# Reviewing a minibinder against a Pedobacter AraC-type protein

A phenylalanine opens a short strand near the C-terminal end of the target, an AraC-type DNA-binding protein from Pedobacter, possibly represented here by one domain. That strand and the helices beside it formed the site for a 93-residue minibinder. Every structure and outcome below was computed, and none was tested at the bench.

Target sequence: MKTEELWFKKPRLNQAGKADLENFMQENFRLNLEVKELALLTGRSLATFKRDFEKTFRTSPKRWIQQRRLEEAFIMIKEQGKRPSEVYDELGFESFSHFSFSFKQYFGTNPSNIQSSRFIPVMLNQNK

Starting binder: SSYDLKGYSKAEIFEILVKELTNVINEVLKKYGVNPGNVYLDIEDKKLIPLFLDKEGRLIFRIEIEIDLDNVDLEKIKEELRRKLEEALEERR

Structure prediction before any mutation:
């Protein structure tokens, strides 16, 4: 573990609006920080953080972090060719079983399946 | 359907399915003027799951369609995909 390199990225505090929370969360979703710690780092009480977060993202901080980690896992497995067993730990999931279950619930399929020949990229036409 | 699937191998049927579903997806996306980032087809024995991602790789939505790869009804699958995709795009307009 590289503790100093995994330290949180200090937020740019401006008007404490929607873009503020979004930037902070996109920079720090990989870190295993408790919600109360995320609140503190954004200059908010826990209650205010949860309220502002749900207003901004329409979901809870824990649910958002899990979904964002699942989306990153998809990129790592599909685009970077990484093994699911390597990915879950790097992204902060507590176990492979929980990761696999959550991944399937979110994407509808197992993490290993997205590298299958039956998981086909669609060639999209360009639209306006 | 315009395809008679009798006599085709499973691999050929799979390729036809991918092509035809890609055409449906592109046709509907054009109709709605929508440009996702990546779209994937997860084609399993009993279900088809199209995944629609934005340009940042975030899941916008997914669709689930019951199918049977051992007995493909191409026109039924295309019709159901079109209906569900249009429904999803209407909800997001």
């Amino acid at each position: 573990m590289k503790t100093e390199e995994l330290w949180f990225k200090k937020p740019r505090l401006n008007q404490a609006g929607k873009a503020d929370l979004e930037n902070f969360m996109q920079e720090n979703f990989r870190l295993n920080l408790e919600v109360k710690e995320l609140a503190l780092l954004t200059g908010r009480s826990l209650a205010t953080f949860k309220r502002d977060f749900e207003k901004t993202f329409r979901t809870s901080p824990k649910r958002w972090i899990q979904q964002r980690r699942l989306e990153e896992a998809f990129i790592m497995i599909k685009e970077q060719g990484k093994r699911p067993s390597e990915v879950y730990d790097e992204l902060g999931f507590e176990s492979f079983s929980h990761f696999s279950f959550s991944f399937k619930q979110y994407f509808g399929t197992n993490p290993s399946n997205i590298q299958s020949s039956r998981f086909i990229p669609v060639m999209l036409n360009q639209n306006k | 359907s315009s395809y008679d699937l009798k006599g085709y191998s499973k691999a050929e049927i799979f390729e036809i399915l991918v092509k035809e579903l890609t055409n449906v997806i592109n046709e509907v996306l054009k109709k709605y003027g929508v440009n996702p980032g990546n779209v994937y087809l997860d084609i399993e024995d009993k279900k088809l799951i199209p995944l629609f991602l934005d340009k940042e790789g975030r899941l916008i939505f997914r669709i689930e369609i019951e199918i049977d790869l051992d007995n493909v009804d191409l026109e039924k699958i295309k019709e159901e995909l079109r209906r569900k995709l249009e429904e999803a795009l209407e909800e997001r307009r």

In the starting model, binder residues V39, L41 and I43 paired through their backbones with the target's V122, I120 and R118. The binder's first helix covered that stretch, while its sheet reached the target's F74, F107 and F119. Each trial swapped binder residues in the baseline, the best design up to that point.

## 1. K6->E/E91->K

Neither K6, in a loop, nor E91, in the second helix, had a steady contact with the target. With K6->E/E91->K, predicted binding improved, and both swaps entered the baseline. The new residues also stayed clear of the target, so the contacts explained neither the gain nor which swap supplied it.

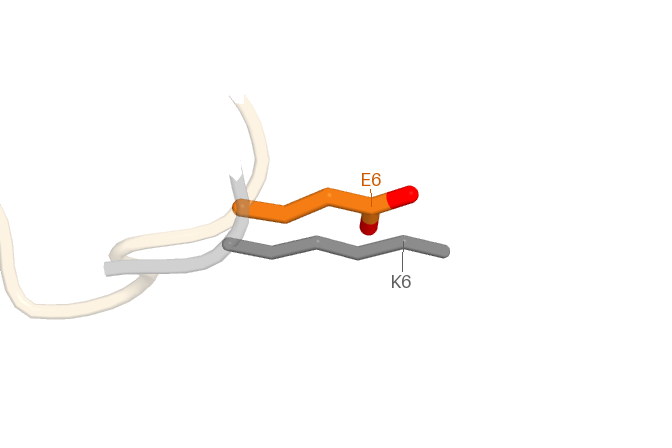
K6->E, with the old side chain in gray and the new one in orange; target residues, blue in these close-ups, are too distant to appear. Throughout, dashed lines are the polar contacts of just the one model drawn; a bond that most other predictions lack is treated as absent in the text.

## 2. D42->N

D42, on the first strand, hydrogen-bonded to the target's T109 and N113 and lay against T109 and F119. Set against the baseline, the D42->N variant was predicted to bind tighter, and it was carried forward. Asparagine kept the hydrogen bonds and the F119 contact. A neutral amide may have cost less to shield from water beside that ring than a charged carboxylate.

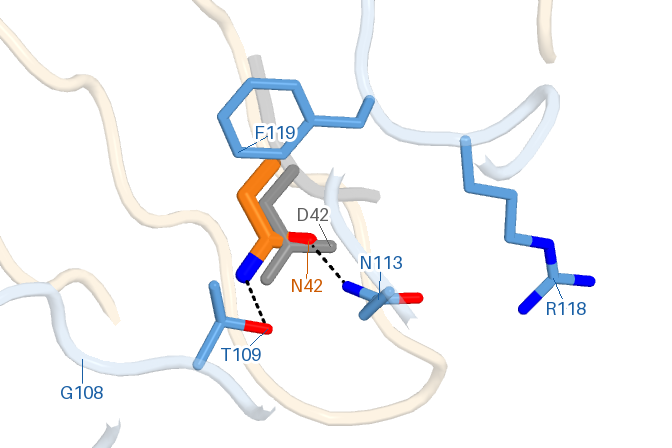
D42->N with the target's T109, N113 and F119.

## 3. N26->Q

N26, in the first helix, hydrogen-bonded to the target backbone at M123 and N125 and rested against L124 and N125. In the model, N26->Q left the binder no more or less sticky, and it was not adopted. The longer amide held only the M123 bond, while the binder's L29 settled against L124, perhaps offsetting the loss.

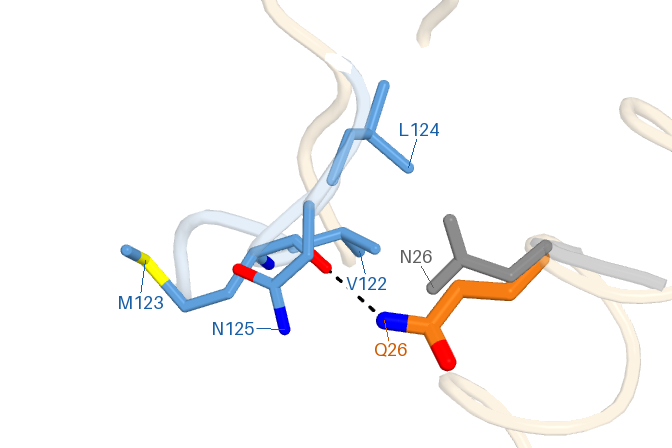
N26->Q with the target's M123, L124 and N125.

## 4. E44->D/L53->Y

The loop residue E44 hydrogen-bonded to the target's T109, and L53, on the second strand, touched the target's F74. With E44->D/L53->Y, predicted binding weakened sharply, and the baseline stood.

The shorter D44 merely grazed R118. Y53 left F74 for Y106 and F107, bonding to the Y106 backbone. The binder's N42 also lost its bonds to T109 and N113, and its I49 came away from G108. Either shortening the acid or placing a hydroxyl among aromatic rings could have unsettled this region.

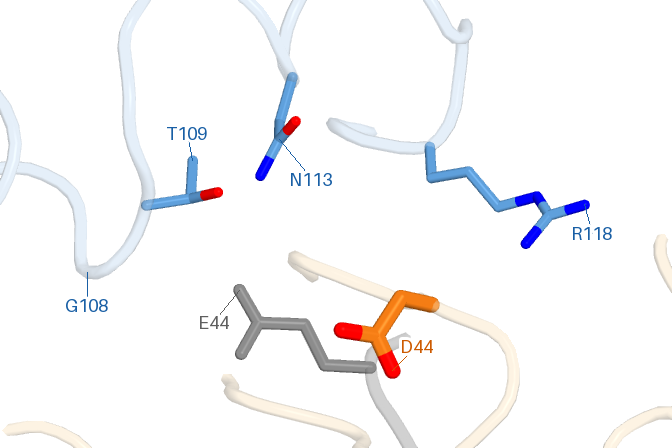
The E44->D swap with the target's T109, N113 and R118.

## 5. R62->M

R62, on the third strand, hydrogen-bonded to the target backbone at Q105 and Y106 and lay along F107 and G108. The R62->M variant was predicted to bind more weakly than the baseline and was dropped.

Methionine preserved the packing but could not donate side-chain hydrogen bonds. The binder's N42 and E44 also let go of T109, and I49 of G108. Arginine probably suited this spot because its guanidinium could engage the carbonyls exposed at the end of a target helix.

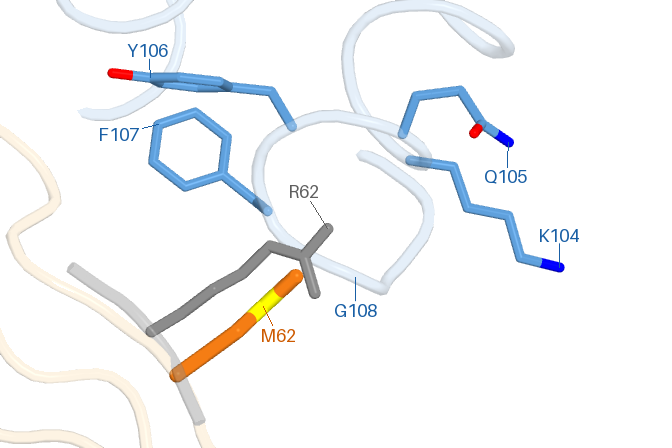
R62->M with the target's Q105, Y106, F107 and G108.

## 6. I25->L/E56->R

I25, in the first helix, sat against the target's V122, while the loop residue E56 only brushed the target's I75. In the model, I25->L/E56->R made the binder less sticky, so neither swap was kept. Both new residues made the same contacts as the old ones, and the binder's R58 even moved away from the like-charged target R68. The contacts offered no explanation for the decline.

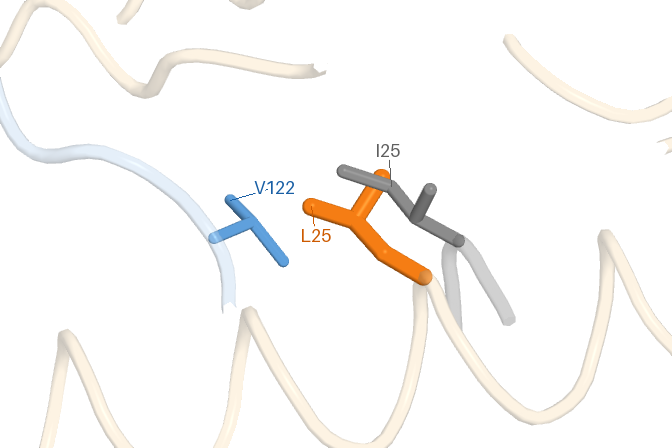
The I25->L swap with the target's V122.

## 7. L53->F

L53 met the target at F74 alone. With L53->F, predicted binding improved, and the swap joined the baseline. Phenylalanine reached both F74 and F107, probably filling the space between them better than leucine without bringing in tyrosine's polar hydroxyl. The binder's N42 lost its bond to T109, which suggested that this bond was dispensable.

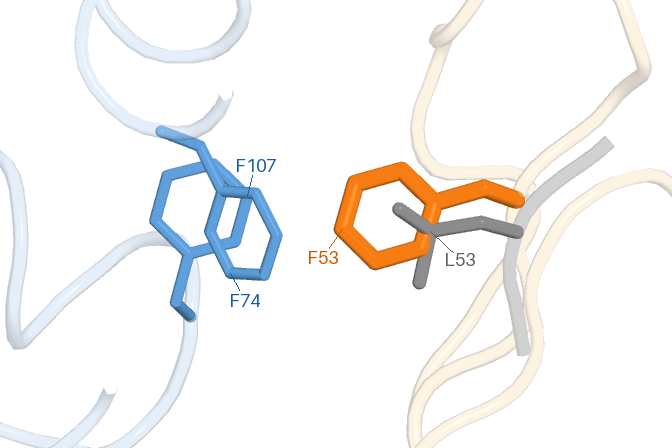
L53->F with the target's F74 and F107.

## 8. N26->Y

N26 still bonded to the target backbone at M123 and N125 and touched L124 and N125. The N26->Y variant and the baseline were predicted to bind about equally, so asparagine stayed. Tyrosine lay against L124 without those bonds, while the binder's I25 slipped off V122 and its V39 off L124. Together with the glutamine result, this suggested a tolerant position at the interface edge.

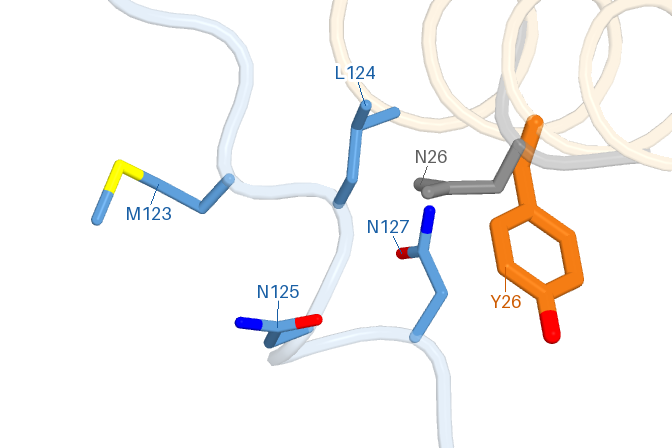
N26->Y with the target's M123, L124 and N125.

## 9. L59->F

The loop residue L59 bonded through its backbone to the target's E71 and nestled against Y106 and F107. L59->F rendered the modelled binder neither more nor less sticky, and leucine remained. Phenylalanine kept those contacts and added packing against E71. Leucine may already have covered the useful hydrophobic surface.

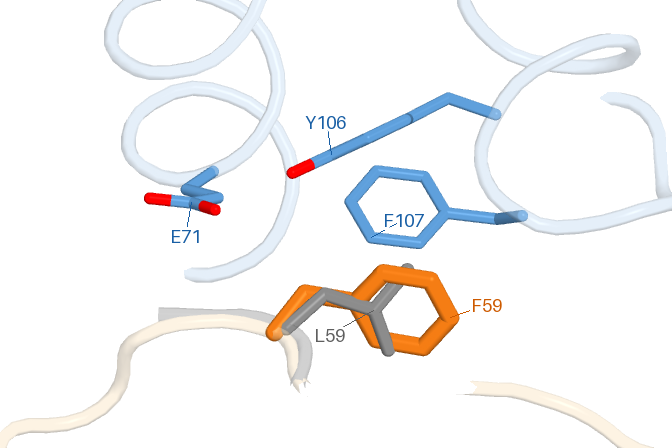
L59->F with the target's E71, Y106 and F107.

## 10. F53->Y/R62->K

F53 bridged the target's F74 and F107, while R62 bonded to the Q105 and Y106 backbone and lay along F107 and G108. With F53->Y/R62->K, predicted binding fell steeply, and both swaps were discarded.

Y53 left F74 and bonded to the F107 backbone. K62 traded arginine's contacts for a bond to the G108 backbone, and the binder's L51 lost F107. The hydroxyl may have drawn the ring out of place, and lysine may have lacked the guanidinium's breadth, but their effects could not be separated.

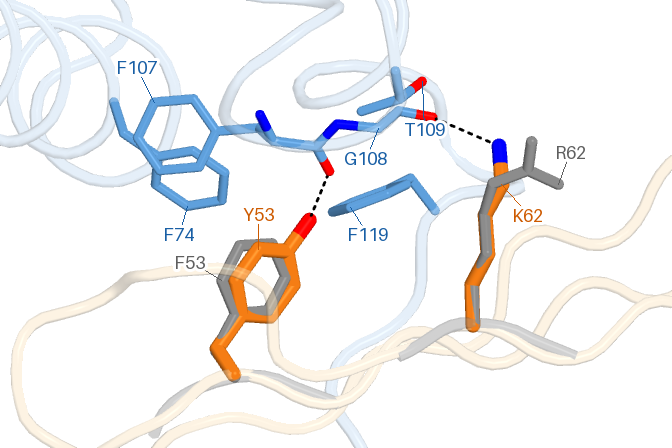
F53->Y/R62->K with the target's F74, F107 and G108, the old binder laid onto the new pose.

## 11. I49->H

I49, on the second strand, made only glancing contact with the target's F107 and G108. The I49->H variant was expected to bind much like the baseline and was set aside. Histidine bonded to the F107 backbone and touched G108, while the binder's P36 lost L124. The new bond may simply have replaced one to water.

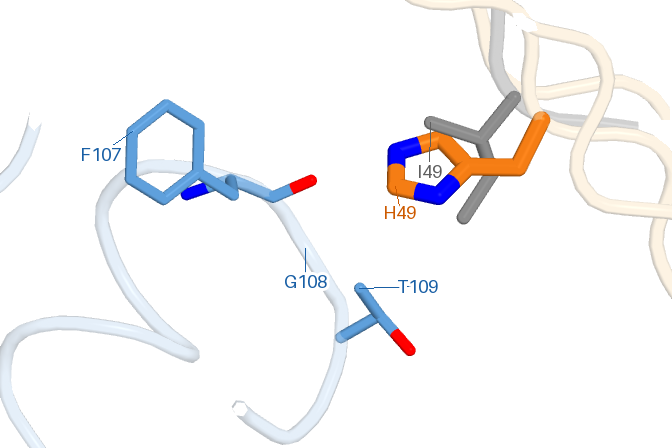
I49->H with the target's F107 and G108.

## 12. V39->T

V39, on the first strand, paired backbone to backbone with the target's V122, and its side chain touched V122 and L124. In the model, V39->T left stickiness essentially unchanged, and valine was retained. Threonine reproduced the contacts, probably because it shares valine's size and strand-friendly branching.

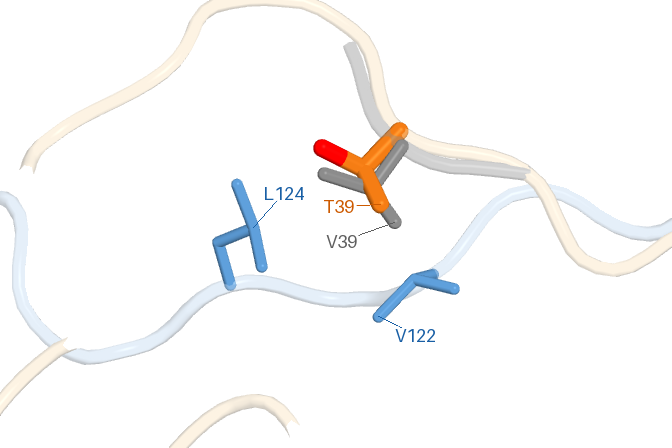
V39->T with the target's V122 and L124.

## 13. V39->G/L51->Q

V39 lay against the target's V122 and L124, and L51, on the second strand, against F107 and F119. With V39->G/L51->Q, predicted binding became far weaker, and the baseline was unchanged.

G39 kept the backbone pairing but had no side chain to pack, and the binder's F52 now met V122 and L124. Q51 exchanged its aromatic contacts for a bond to the F107 backbone. The first helix also lost contacts with R118, V122 and M123. Both swaps removed hydrophobic surface and glycine may have loosened the strand, so either could have been responsible.

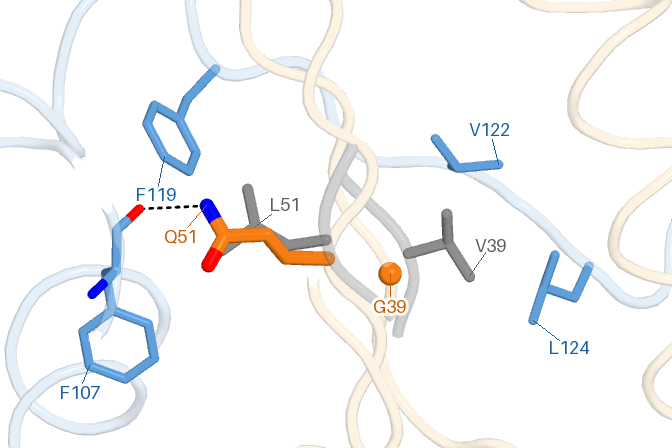
V39->G/L51->Q with the target's F107, F119, V122 and L124.

## 14. G57->D/R62->M

The loop residue G57 scarcely reached the target's E71, while R62 held the Q105 and Y106 backbone and touched F107 and G108. Compared with the baseline, the G57->D/R62->M variant had weaker predicted binding and was dropped. D57 touched I75, and M62 retained only F107. Since R62->M alone had hurt an earlier baseline, the missing arginine was the likelier cause, though the aspartate's share was unknown.

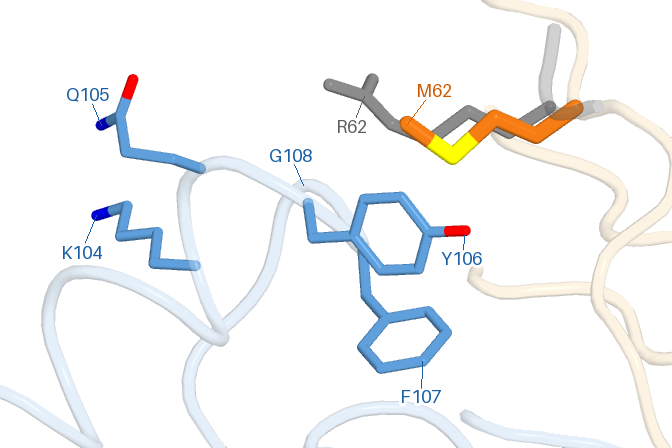
The R62->M swap with the target's Q105, Y106, F107 and G108.

## 15. G57->K

G57 offered no side chain and only skimmed the target's E71. G57->K made the modelled binder no stickier and no less so, and glycine stayed. Lysine lay against I75 and E79 and formed a salt bridge with E79. Such a bridge, if exposed, may barely repay the cost of displacing water and ordering a flexible side chain.

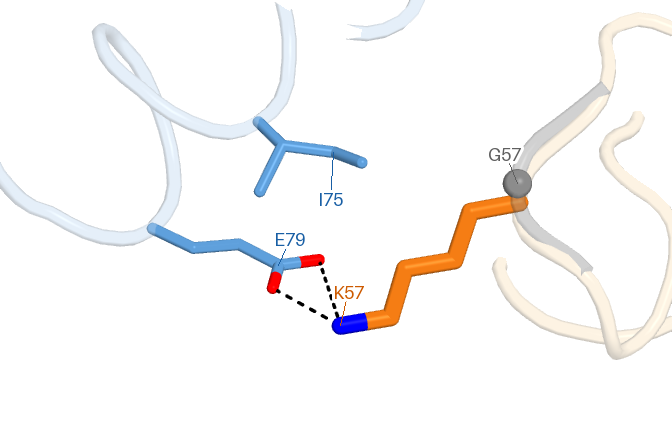
G57->K with the target's I75 and E79.

## 16. L29->M

L29, in the first helix, lightly touched the target's L124. With L29->M, predicted binding held steady, and the swap was not kept. The backbones of M29 and the binder's V34 bonded to the target's N127, and the binder's N35 bonded to the N127 backbone. That end of the target chain may have been too mobile for these bonds to matter.

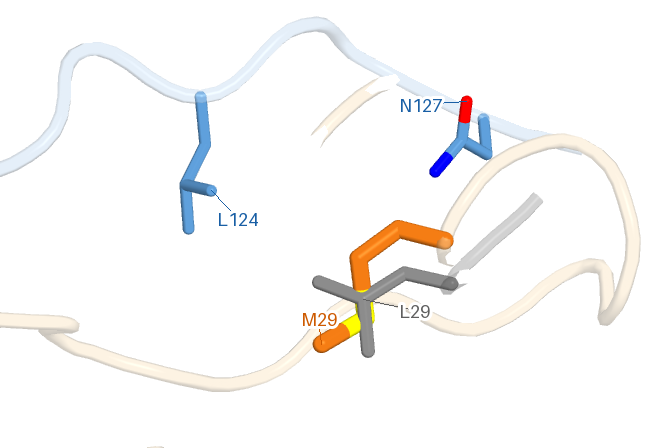
L29->M with the target's L124 and N127.

## 17. E56->I

E56 only just reached the target's Q26 in this baseline. The E56->I variant and the baseline were predicted to bind alike, and glutamate remained. Isoleucine found no steady contact, suggesting that the position lay too far out for added hydrophobicity to help.

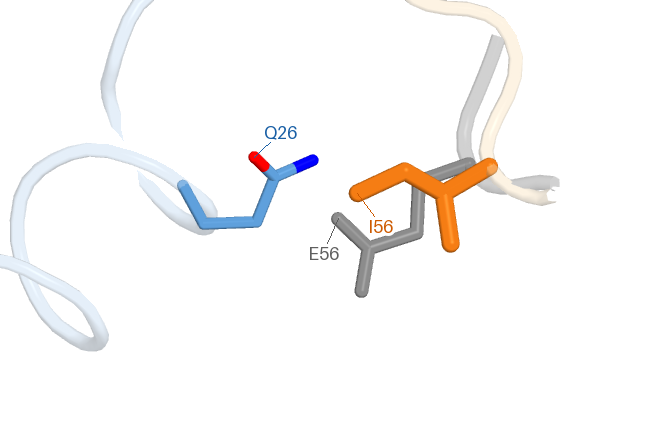
E56->I with the target's Q26.

## What the target wants

The best design came from trial 7 and carried K6->E/D42->N/L53->F/E91->K. Its interface was modelled with confidence, and its predicted binding was far better than the starting binder's.

Final binder: SSYDLEGYSKAEIFEILVKELTNVINEVLKKYGVNPGNVYLNIEDKKLIPLFFDKEGRLIFRIEIEIDLDNVDLEKIKEELRRKLEEALEKRR

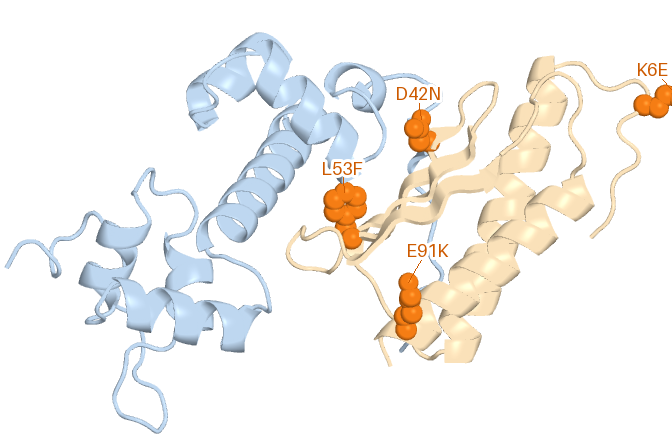
The whole final complex, with the target in pale blue, the binder in pale orange and the side chains that differ from the start as orange spheres.

The predictions favored a binder whose residues 39, 41 and 43 paired with the target backbone from R118 to V122, with valine or threonine at 39 and a neutral amide at 42. Binder residues F14, V18, T22 and I25 covered that stretch, Y40 met the target's F74, K78, F119 and P121, and D45 formed a salt bridge with R118. Of these supporting residues, only I25 was varied, and never alone.

Around the target's F107, the predictions favored phenylalanine at binder position 53, reaching across to F74, and arginine at 62, bonding to the Q105 and Y106 backbone. Leucine at 51 completed the patch, and either leucine or phenylalanine served at 59. Extra polar contacts from 49, 57 or 29 brought no predicted gain.

The clearest thing to avoid was methionine in place of R62. Y53, K62, D44, G39 and Q51 appeared only in pairs with large predicted losses, and L25, R56 and D57 in pairs with plain ones, so each warranted caution without being individually proven harmful.